# A minibinder for a transposase zinc-finger domain protein

The surface covered here belongs to a transposase IS204/IS1001/IS1096/IS1165 zinc-finger domain-containing protein. It spans two short helices with exposed hydrophobic side chains, their flanking loops and the edge of a strand. A 63-residue minibinder meets it with helices 1 and 3. All structures and binding outcomes below come from computation, not experiment.

Target sequence: MPAISYRGRAHPYLENKIPTLDDADGLGQFVRAGCGRCKTIRFHRPAEIRELIGQNIHILHLQGRFRCDQCGAKEYMTVEFKTLLAREIPGLVVRELVEVQWVKKPLWRDRRL

Starting binder: MSEQDRMIADVLAYLAHEFGFSPRVTRRIFDRVRREGRGKSQDAVIQIILEHVLDTLRRGDPQ

The two are predicted to dock like this:
Amino acid sequence: MPAISYRGRAHPYLENKIPTLDDADGLGQFVRAGCGRCKTIRFHRPAEIRELIGQNIHILHLQGRFRCDQCGAKEYMTVEFKTLLAREIPGLVVRELVEVQWVKKPLWRDRRL
Amino acid sequence: MSEQDRMIADVLAYLAHEFGFSPRVTRRIFDRVRREGRGKSQDAVIQIILEHVLDTLRRGDPQ
Repeated sequence: MPAISYRGRAHPYLENKIPTLDDADGLGQFVRAGCGRCKTIRFHRPAEIRELIGQNIHILHLQGRFRCDQCGAKEYMTVEFKTLLAREIPGLVVRELVEVQWVKKPLWRDRRL
Repeated sequence: MSEQDRMIADVLAYLAHEFGFSPRVTRRIFDRVRREGRGKSQDAVIQIILEHVLDTLRRGDPQ
């Protein structure tokens, strides 16, 4: 799998111009992931997405990182940093990161004896 | 081509390469940004570029 691009040292004109997960966290925003096909909406805390991904990626690169948990497709996903009104937060359902599991993926090579 | 147009083209070429935008999509964004950014500061134009790129990515039509 190719390495996923990270904003880091991008174009000089873009330095610090693209909102990142850390920016969203500092502003009290949520990550809103919607599936246009299934009409589902999931809210995540930016800090938990950052922990899962392991990098402080920006909103543009985040667009390709979500799959719908109903249809499994990426093609219908819309991801945004969303500021919610104070009245919208009580009762909000947030998809909470409980655990990141690590699984072994073996790499095999044939060798002729 | 104005200095602002040159900046828009340069930034957009970088983003188009990063996200795989077709020449058609890239030109569409350029024309919109150029129009909307007329008379605005560099920072304002950069934000206009980012909004259009983000909209394009959200529609799933980077080709």

Binder helix 1 runs from the target's His11, Tyr13 and Leu14 to its Leu60 and His61. Helix 3 crosses target Tyr13, Lys17, Ile18, Leu60 and Gln63, ending at Thr78 and Val79. Each step mutates the binder and is compared with the reference, the best design up to that point.

## The binder's tail and the target strand

Step 1 is G60H/P62L, and its predicted binding outlook is positive. Neither tail position held a steady contact before. Binder His60 now rests against target Glu75 and hydrogen-bonds to its backbone, while Leu62 stays free. Binder Tyr14 also gains a hydrogen bond to the backbone of target Arg9. The histidine plausibly anchors the tail, though its effect is not isolated. Both mutations enter the reference.

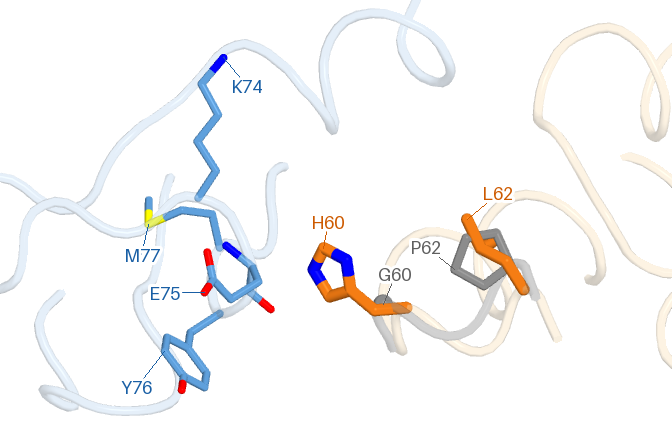
G60H/P62L near target Glu75 and Met77, with old side chains gray, new ones orange and target residues blue. In every panel, a dashed line is a polar contact in that particular model; only those that persist from model to model count as bonds in the text.

In step 2, H17D/R58Q is set against the reference, and its predicted binding is superior. Binder His17 lay against target Arg7 and hydrogen-bonded to it, whereas Asp17 only grazes target Ser5. Binder Gln58 keeps the arginine's contact with target Thr78 and its hydrogen bond to the Val79 backbone, but no longer reaches Glu80. The contacts do not explain the gain. Both mutations are carried forward.

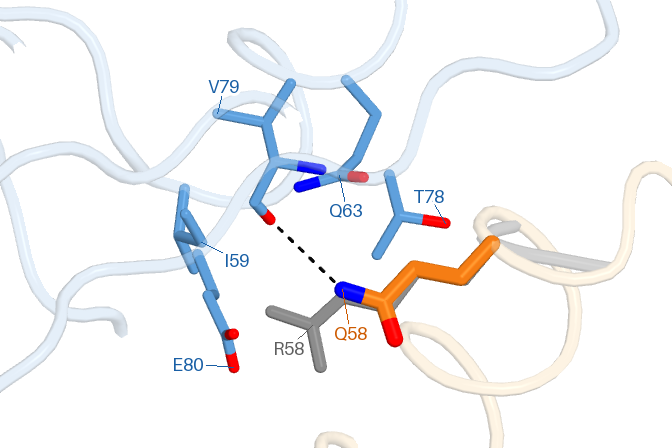
R58Q beside target Thr78, Val79 and Glu80.

Step 3, Q58R/H60G, is predicted to lose affinity. Arginine makes the same contacts as binder Gln58. Glycine, however, gives up the hold of His60 on target Glu75, including hydrogen bonds to the Glu75 and Met77 backbones, and binder Tyr14 leaves target Tyr6. A released tail is the likelier cause, and the reference stands.

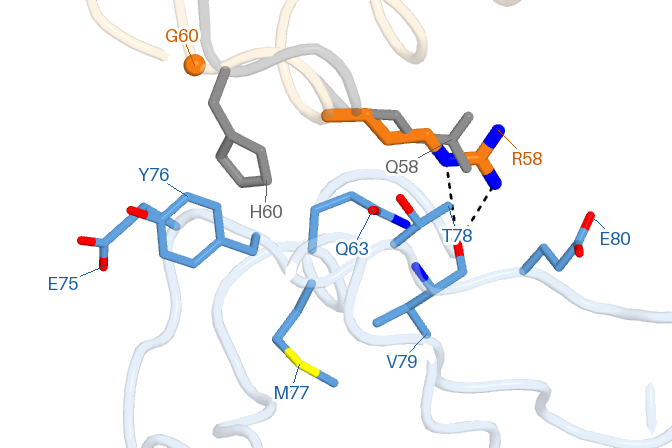
Q58R/H60G along target Glu75 to Glu80.

## Helix 1 around target His11 and Tyr13

Y14Q/D17E, in step 4, is expected to lower affinity sharply. The binder's Tyr14 covers target Tyr6, His11 and Leu14 and bonds to the Arg9 backbone. Glutamine keeps only His11, to which it hydrogen-bonds, and binder Glu17 finds no steady partner. The tail loses its bond to target Met77. New contacts elsewhere with target Tyr13, His61 and Gln63 apparently cannot replace the broad aromatic ring.

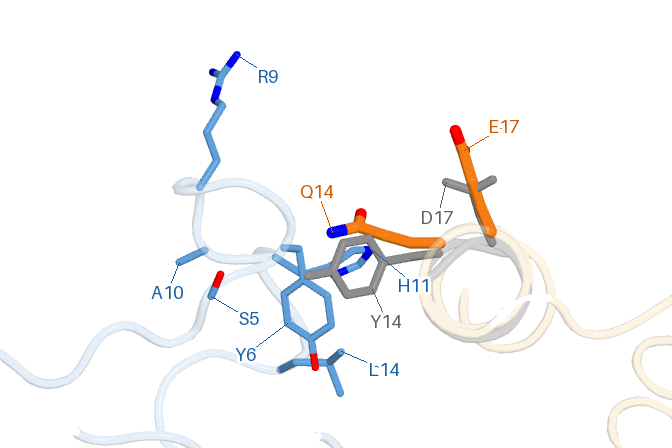
Y14Q/D17E near target Ser5, Tyr6, Arg9, His11 and Leu14.

For step 5, M7R/D17T, the predicted outlook is strongly negative. Binder Met7 lies on target Tyr13, and Asp17 brushes target Ser5. The variant cannot be placed reliably on the target, so its contacts are unknown. Putting a charge into the nonpolar contact with Tyr13 may be the greater disturbance.

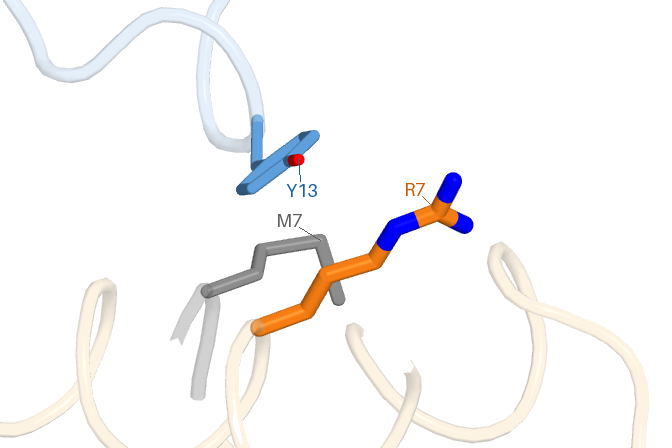
M7R beside target Tyr13.

Step 6 compares Y14Q/L50M with the reference and finds its modelled binding far inferior, with no dependable binding mode. Binder Tyr14 and Leu50 both touch target Leu14, and Leu50 also meets Lys17 and Ile18. A polar glutamine and a more flexible methionine could loosen this patch from both helices at once.

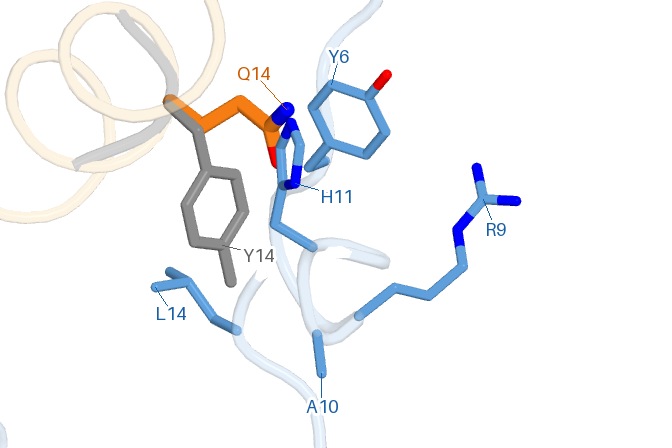
Y14Q, laid onto the earlier design's pose, near target Tyr6, His11 and Leu14.

## Helix 3 and its neighbours

The L50I/T56V variant of step 7 is predicted to gain affinity. Binder Ile50 meets target Leu14, Lys17 and Ile18, just as leucine did, and position 56 stays off the interface. The addition is a hydrogen bond from binder Gln47 to the backbone of target Lys17. Isoleucine's branching may seat the helix better, though valine could contribute within the binder. This becomes the reference.

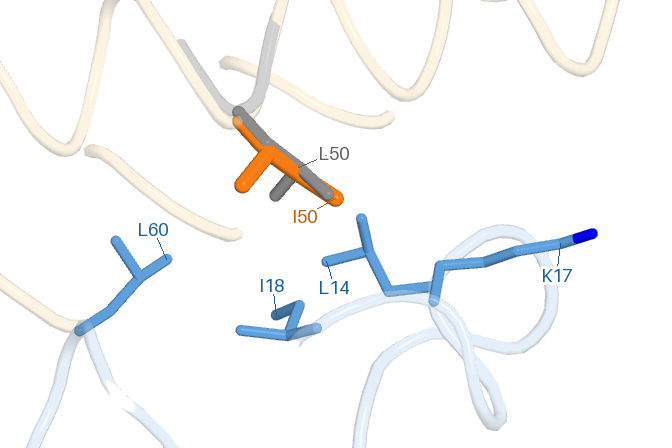
L50I among target Leu14, Lys17, Ile18 and Leu60.

In step 8, Q42E/I50L is expected to lower affinity. Binder Glu42 sits on target Tyr13 as glutamine did. The restored Leu50 keeps target Lys17 and Ile18 but this time misses Leu14, and the Gln47 hydrogen bond disappears. That fits a preference for isoleucine, although the added charge may also matter.

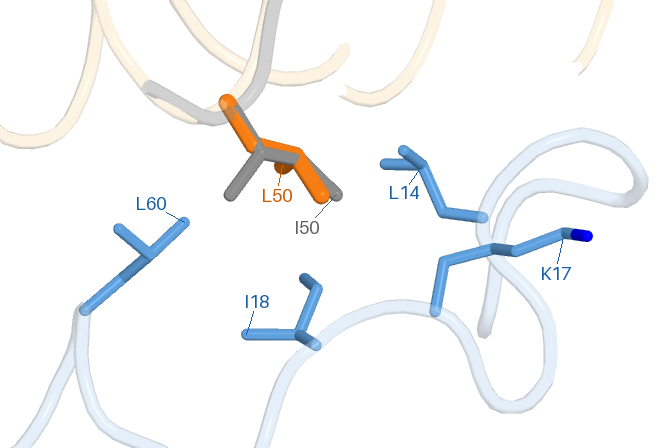
I50L beside target Leu14, Lys17 and Ile18.

Step 9, F19L/Q58T, has a strongly negative predicted outlook. Binder Phe19 spans target Leu60 and His61, but leucine reaches only Leu60. Binder Thr58 still touches target Thr78 yet loses the hydrogen bond to the Val79 backbone, probably because it is shorter than glutamine or arginine. The binder's Gln47 bond also goes.

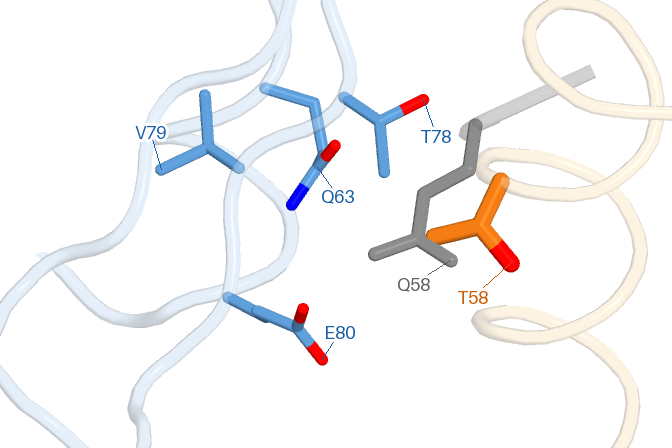
Q58T near target Thr78 and Val79.

Set against the reference, step 10's E51R/H60N is predicted to bind far more weakly. Binder position 51 has no steady target contact with either charge. Asn60 loses the histidine's hold on target Glu75 and Met77, while target Gln63 trades contact with binder Leu57 for a hydrogen bond with Gln58. The detached tail probably costs something, and the charge reversal may add to it.

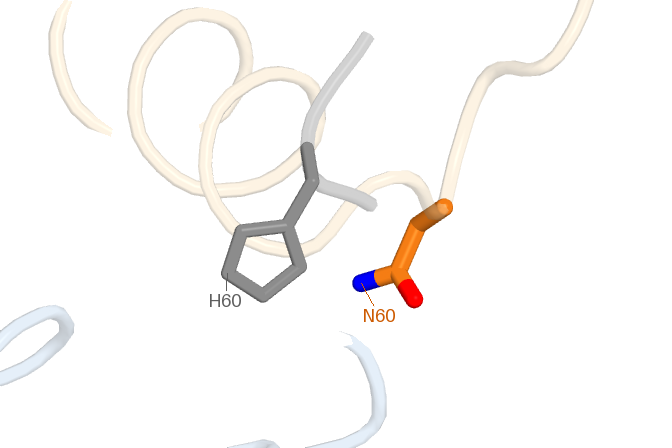
H60N, with the old binder laid onto the new pose and no target residue close enough to draw.

F19L/I50L, in step 11, is predicted to lose much of the reference's affinity. Binder Leu19 now touches both target Leu60 and His61, while Leu50 again misses target Leu14 and the Gln47 bond is absent. The drop exceeds that of step 8, which shares I50L, suggesting that leucine is a poor stand-in for Phe19 even with the same partners.

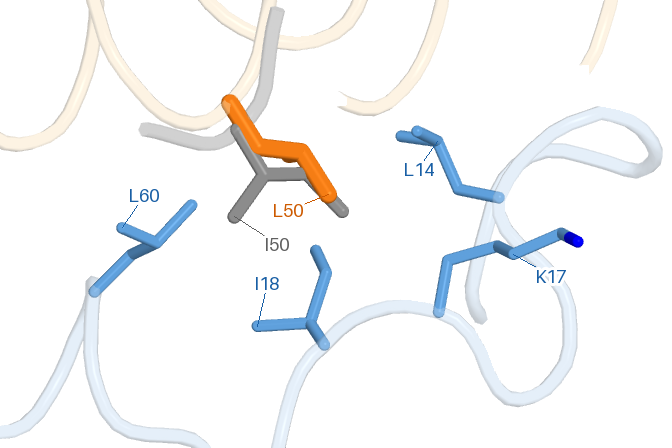
I50L near target Leu14, Lys17, Ile18 and Leu60.

Step 12, D43A/L54I, is expected to lower affinity greatly, and the modelled complex is too uncertain to read. Alanine cannot form the salt bridge from binder Asp43 to target Lys17. Isoleucine reshapes the side chain that Leu54 presents to target Ile59, Leu60 and Gln63. Either change could unseat helix 3.

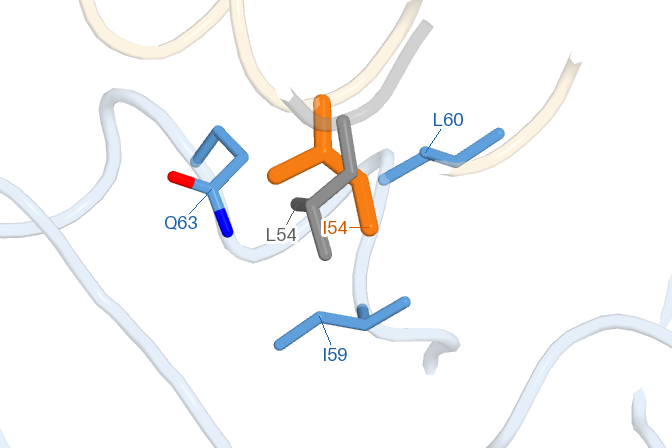
L54I beside target Ile59, Leu60 and Gln63.

## Helix 1 and the tail across the site

For E18Q/H60I in step 13, the predicted outlook is strongly negative, and no trustworthy placement emerges. Binder Glu18 hydrogen-bonds to target His61, a pairing that neutral glutamine may weaken. Isoleucine at binder position 60 has no polar side-chain atoms to offer the backbone of target Glu75 and Met77.

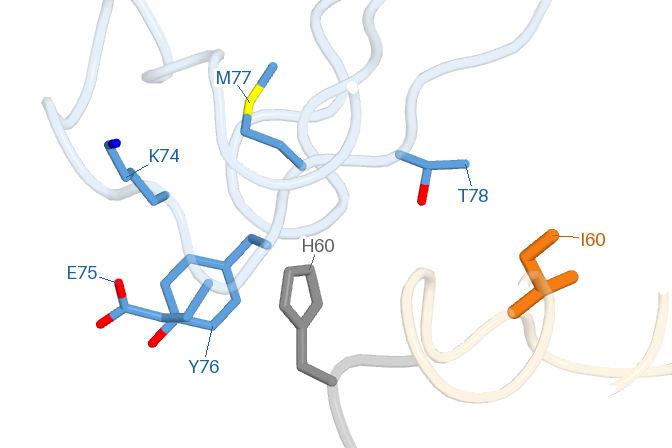
H60I, laid onto the earlier design's pose, near target Glu75 and Met77.

Step 14 weighs F19L/H60A against the reference, and its computed binding is far inferior. Binder Leu19 retains target Leu60 and His61, but Ala60 lets go of target Glu75 and Met77. The hydrogen bonds from binder Glu18 and Gln47 vanish too. Binder Gln58 picks up target Gln63, apparently too little to offset these losses.

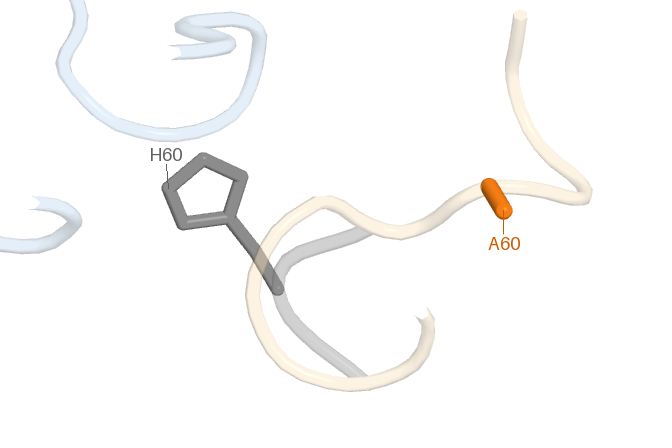
H60A, with the old binder laid onto the new pose and no target residue near enough to show.

Step 15's Y14M/F19M is predicted to lose affinity heavily. In this reference, binder Tyr14 lies on target Ala10, His11 and Leu14. Methionine adds target Tyr6 and Arg9 but leaves Leu14, as glutamine did in step 4. Binder Met19 keeps target Leu60 and His61, and the Gln47 bond is lost. Flexible chains seem to fill these sites less well than flat rings.

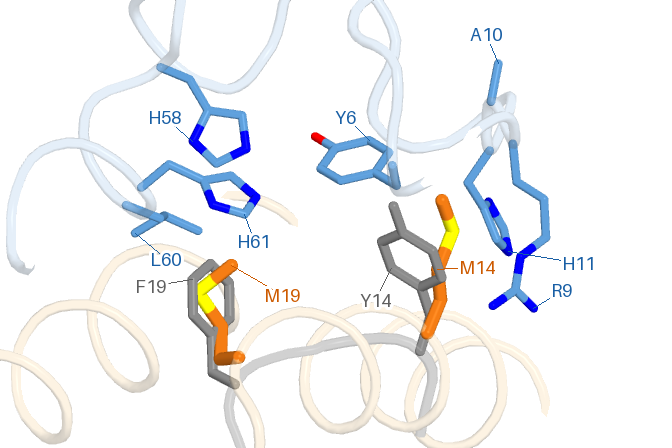
Y14M/F19M near target Ala10, His11, Leu60 and His61.

In step 16, E18M/F19W is expected to lower affinity steeply, leaving the binder's position unresolved. Methionine gives up the hydrogen bond from binder Glu18 to target His61. Tryptophan keeps position 19 aromatic but may be too bulky for the space against target Leu60 and His61.

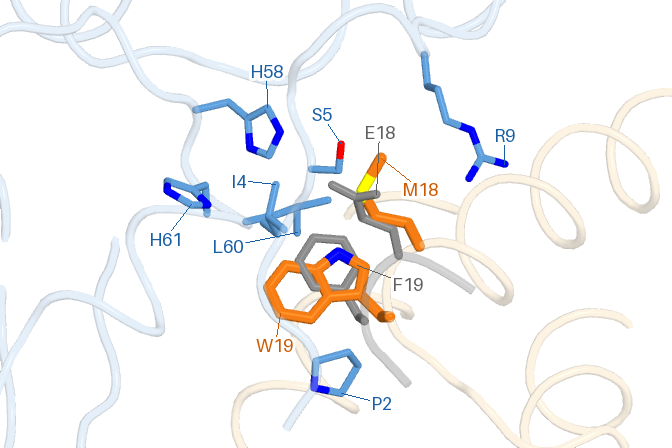
E18M/F19W around target His58, Leu60 and His61.

The predicted outlook for step 17, V11F/I46M, is strongly negative, without a reliable model of the complex. Binder Val11 fits against target Tyr13 and Leu14, and Ile46 against target Tyr13 and Lys17. Replacing these compact, branched side chains with longer ones may crowd the area around Tyr13.

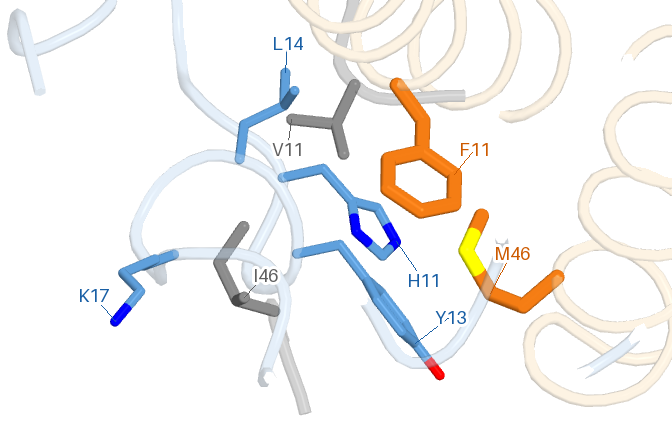
V11F/I46M around target Tyr13, Leu14 and Lys17.

In step 18, Q58R/H60N is set against the reference, and its predicted binding is inferior. Binder Arg58 preserves the contacts with target Thr78 and Val79 and adds Glu80. Asn60 only skims target Glu75, without the histidine's backbone hydrogen bonds. The loss is milder than in step 10, so asparagine alone probably does not explain that larger drop.

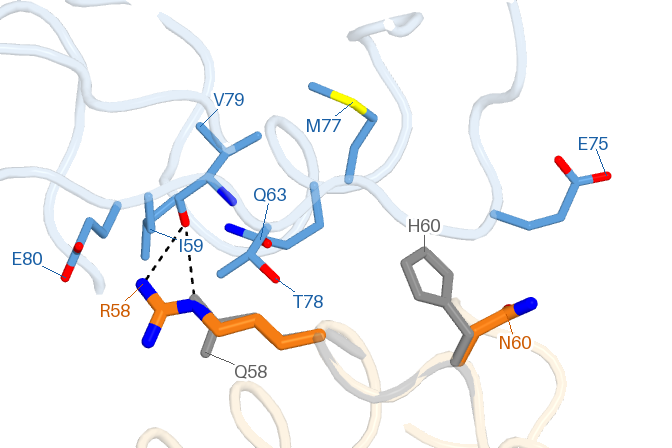
Q58R/H60N along target Glu75, Met77, Thr78, Val79 and Glu80.

Step 19, F19H/V53D, is predicted to lose affinity severely, and its binding mode is uncertain. Binder Phe19 and Val53 both cover target Leu60. A more polar ring and a charged aspartate would be costly to bury against that leucine, which may explain the result.

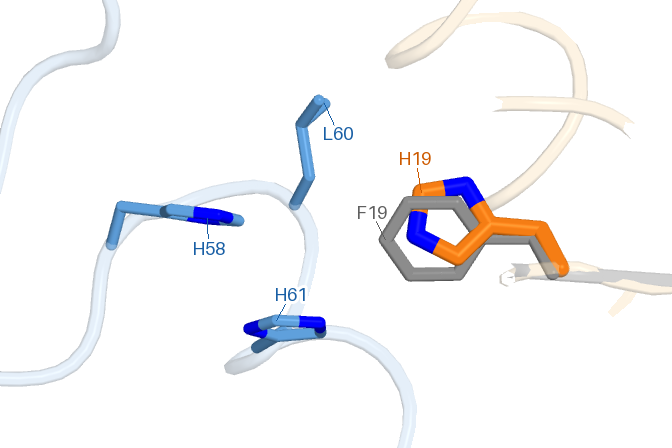
F19H, laid onto the earlier design's pose, beside target His58, Leu60 and His61.

## The assembled interface

The best design comes from step 7 and carries H17D/L50I/T56V/R58Q/G60H/P62L. It is predicted to bind far better than the starting design, with a confidently modelled interface.

Final binder: MSEQDRMIADVLAYLADEFGFSPRVTRRIFDRVRREGRGKSQDAVIQIIIEHVLDVLQRHDLQ

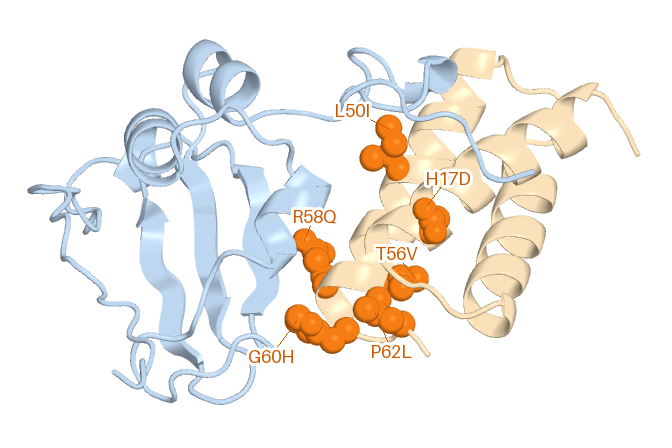
The final complex, with the target pale blue, the binder pale orange and side chains that differ from the start as orange spheres.

Because the mutations come in pairs, each positional preference is an inference. The predictions favor nonpolar cover for two target patches. Around target Tyr13, Leu14 and Ile18, the binder supplies Met7, compact Val11 and Ile46, aromatic Tyr14, Leu15, and isoleucine in preference to leucine at position 50. Over target Leu60, it supplies Phe19, Val53, Leu54 and Leu57.

Around these patches, the models favor polar side chains with enough reach. Binder Asp10 pairs with target His11, Glu18 with target His61, and Asp43 with target Lys17. Binder Gln47, Gln58 and His60 hydrogen-bond to the target backbone at Lys17, Val79 and Glu75/Met77, respectively. The changes to avoid, by these predictions, are replacing the rings at binder positions 14, 19 or 60, shortening position 58, removing the acid at 18 or 43, and bringing extra bulk or charge against target Tyr13 and Leu60.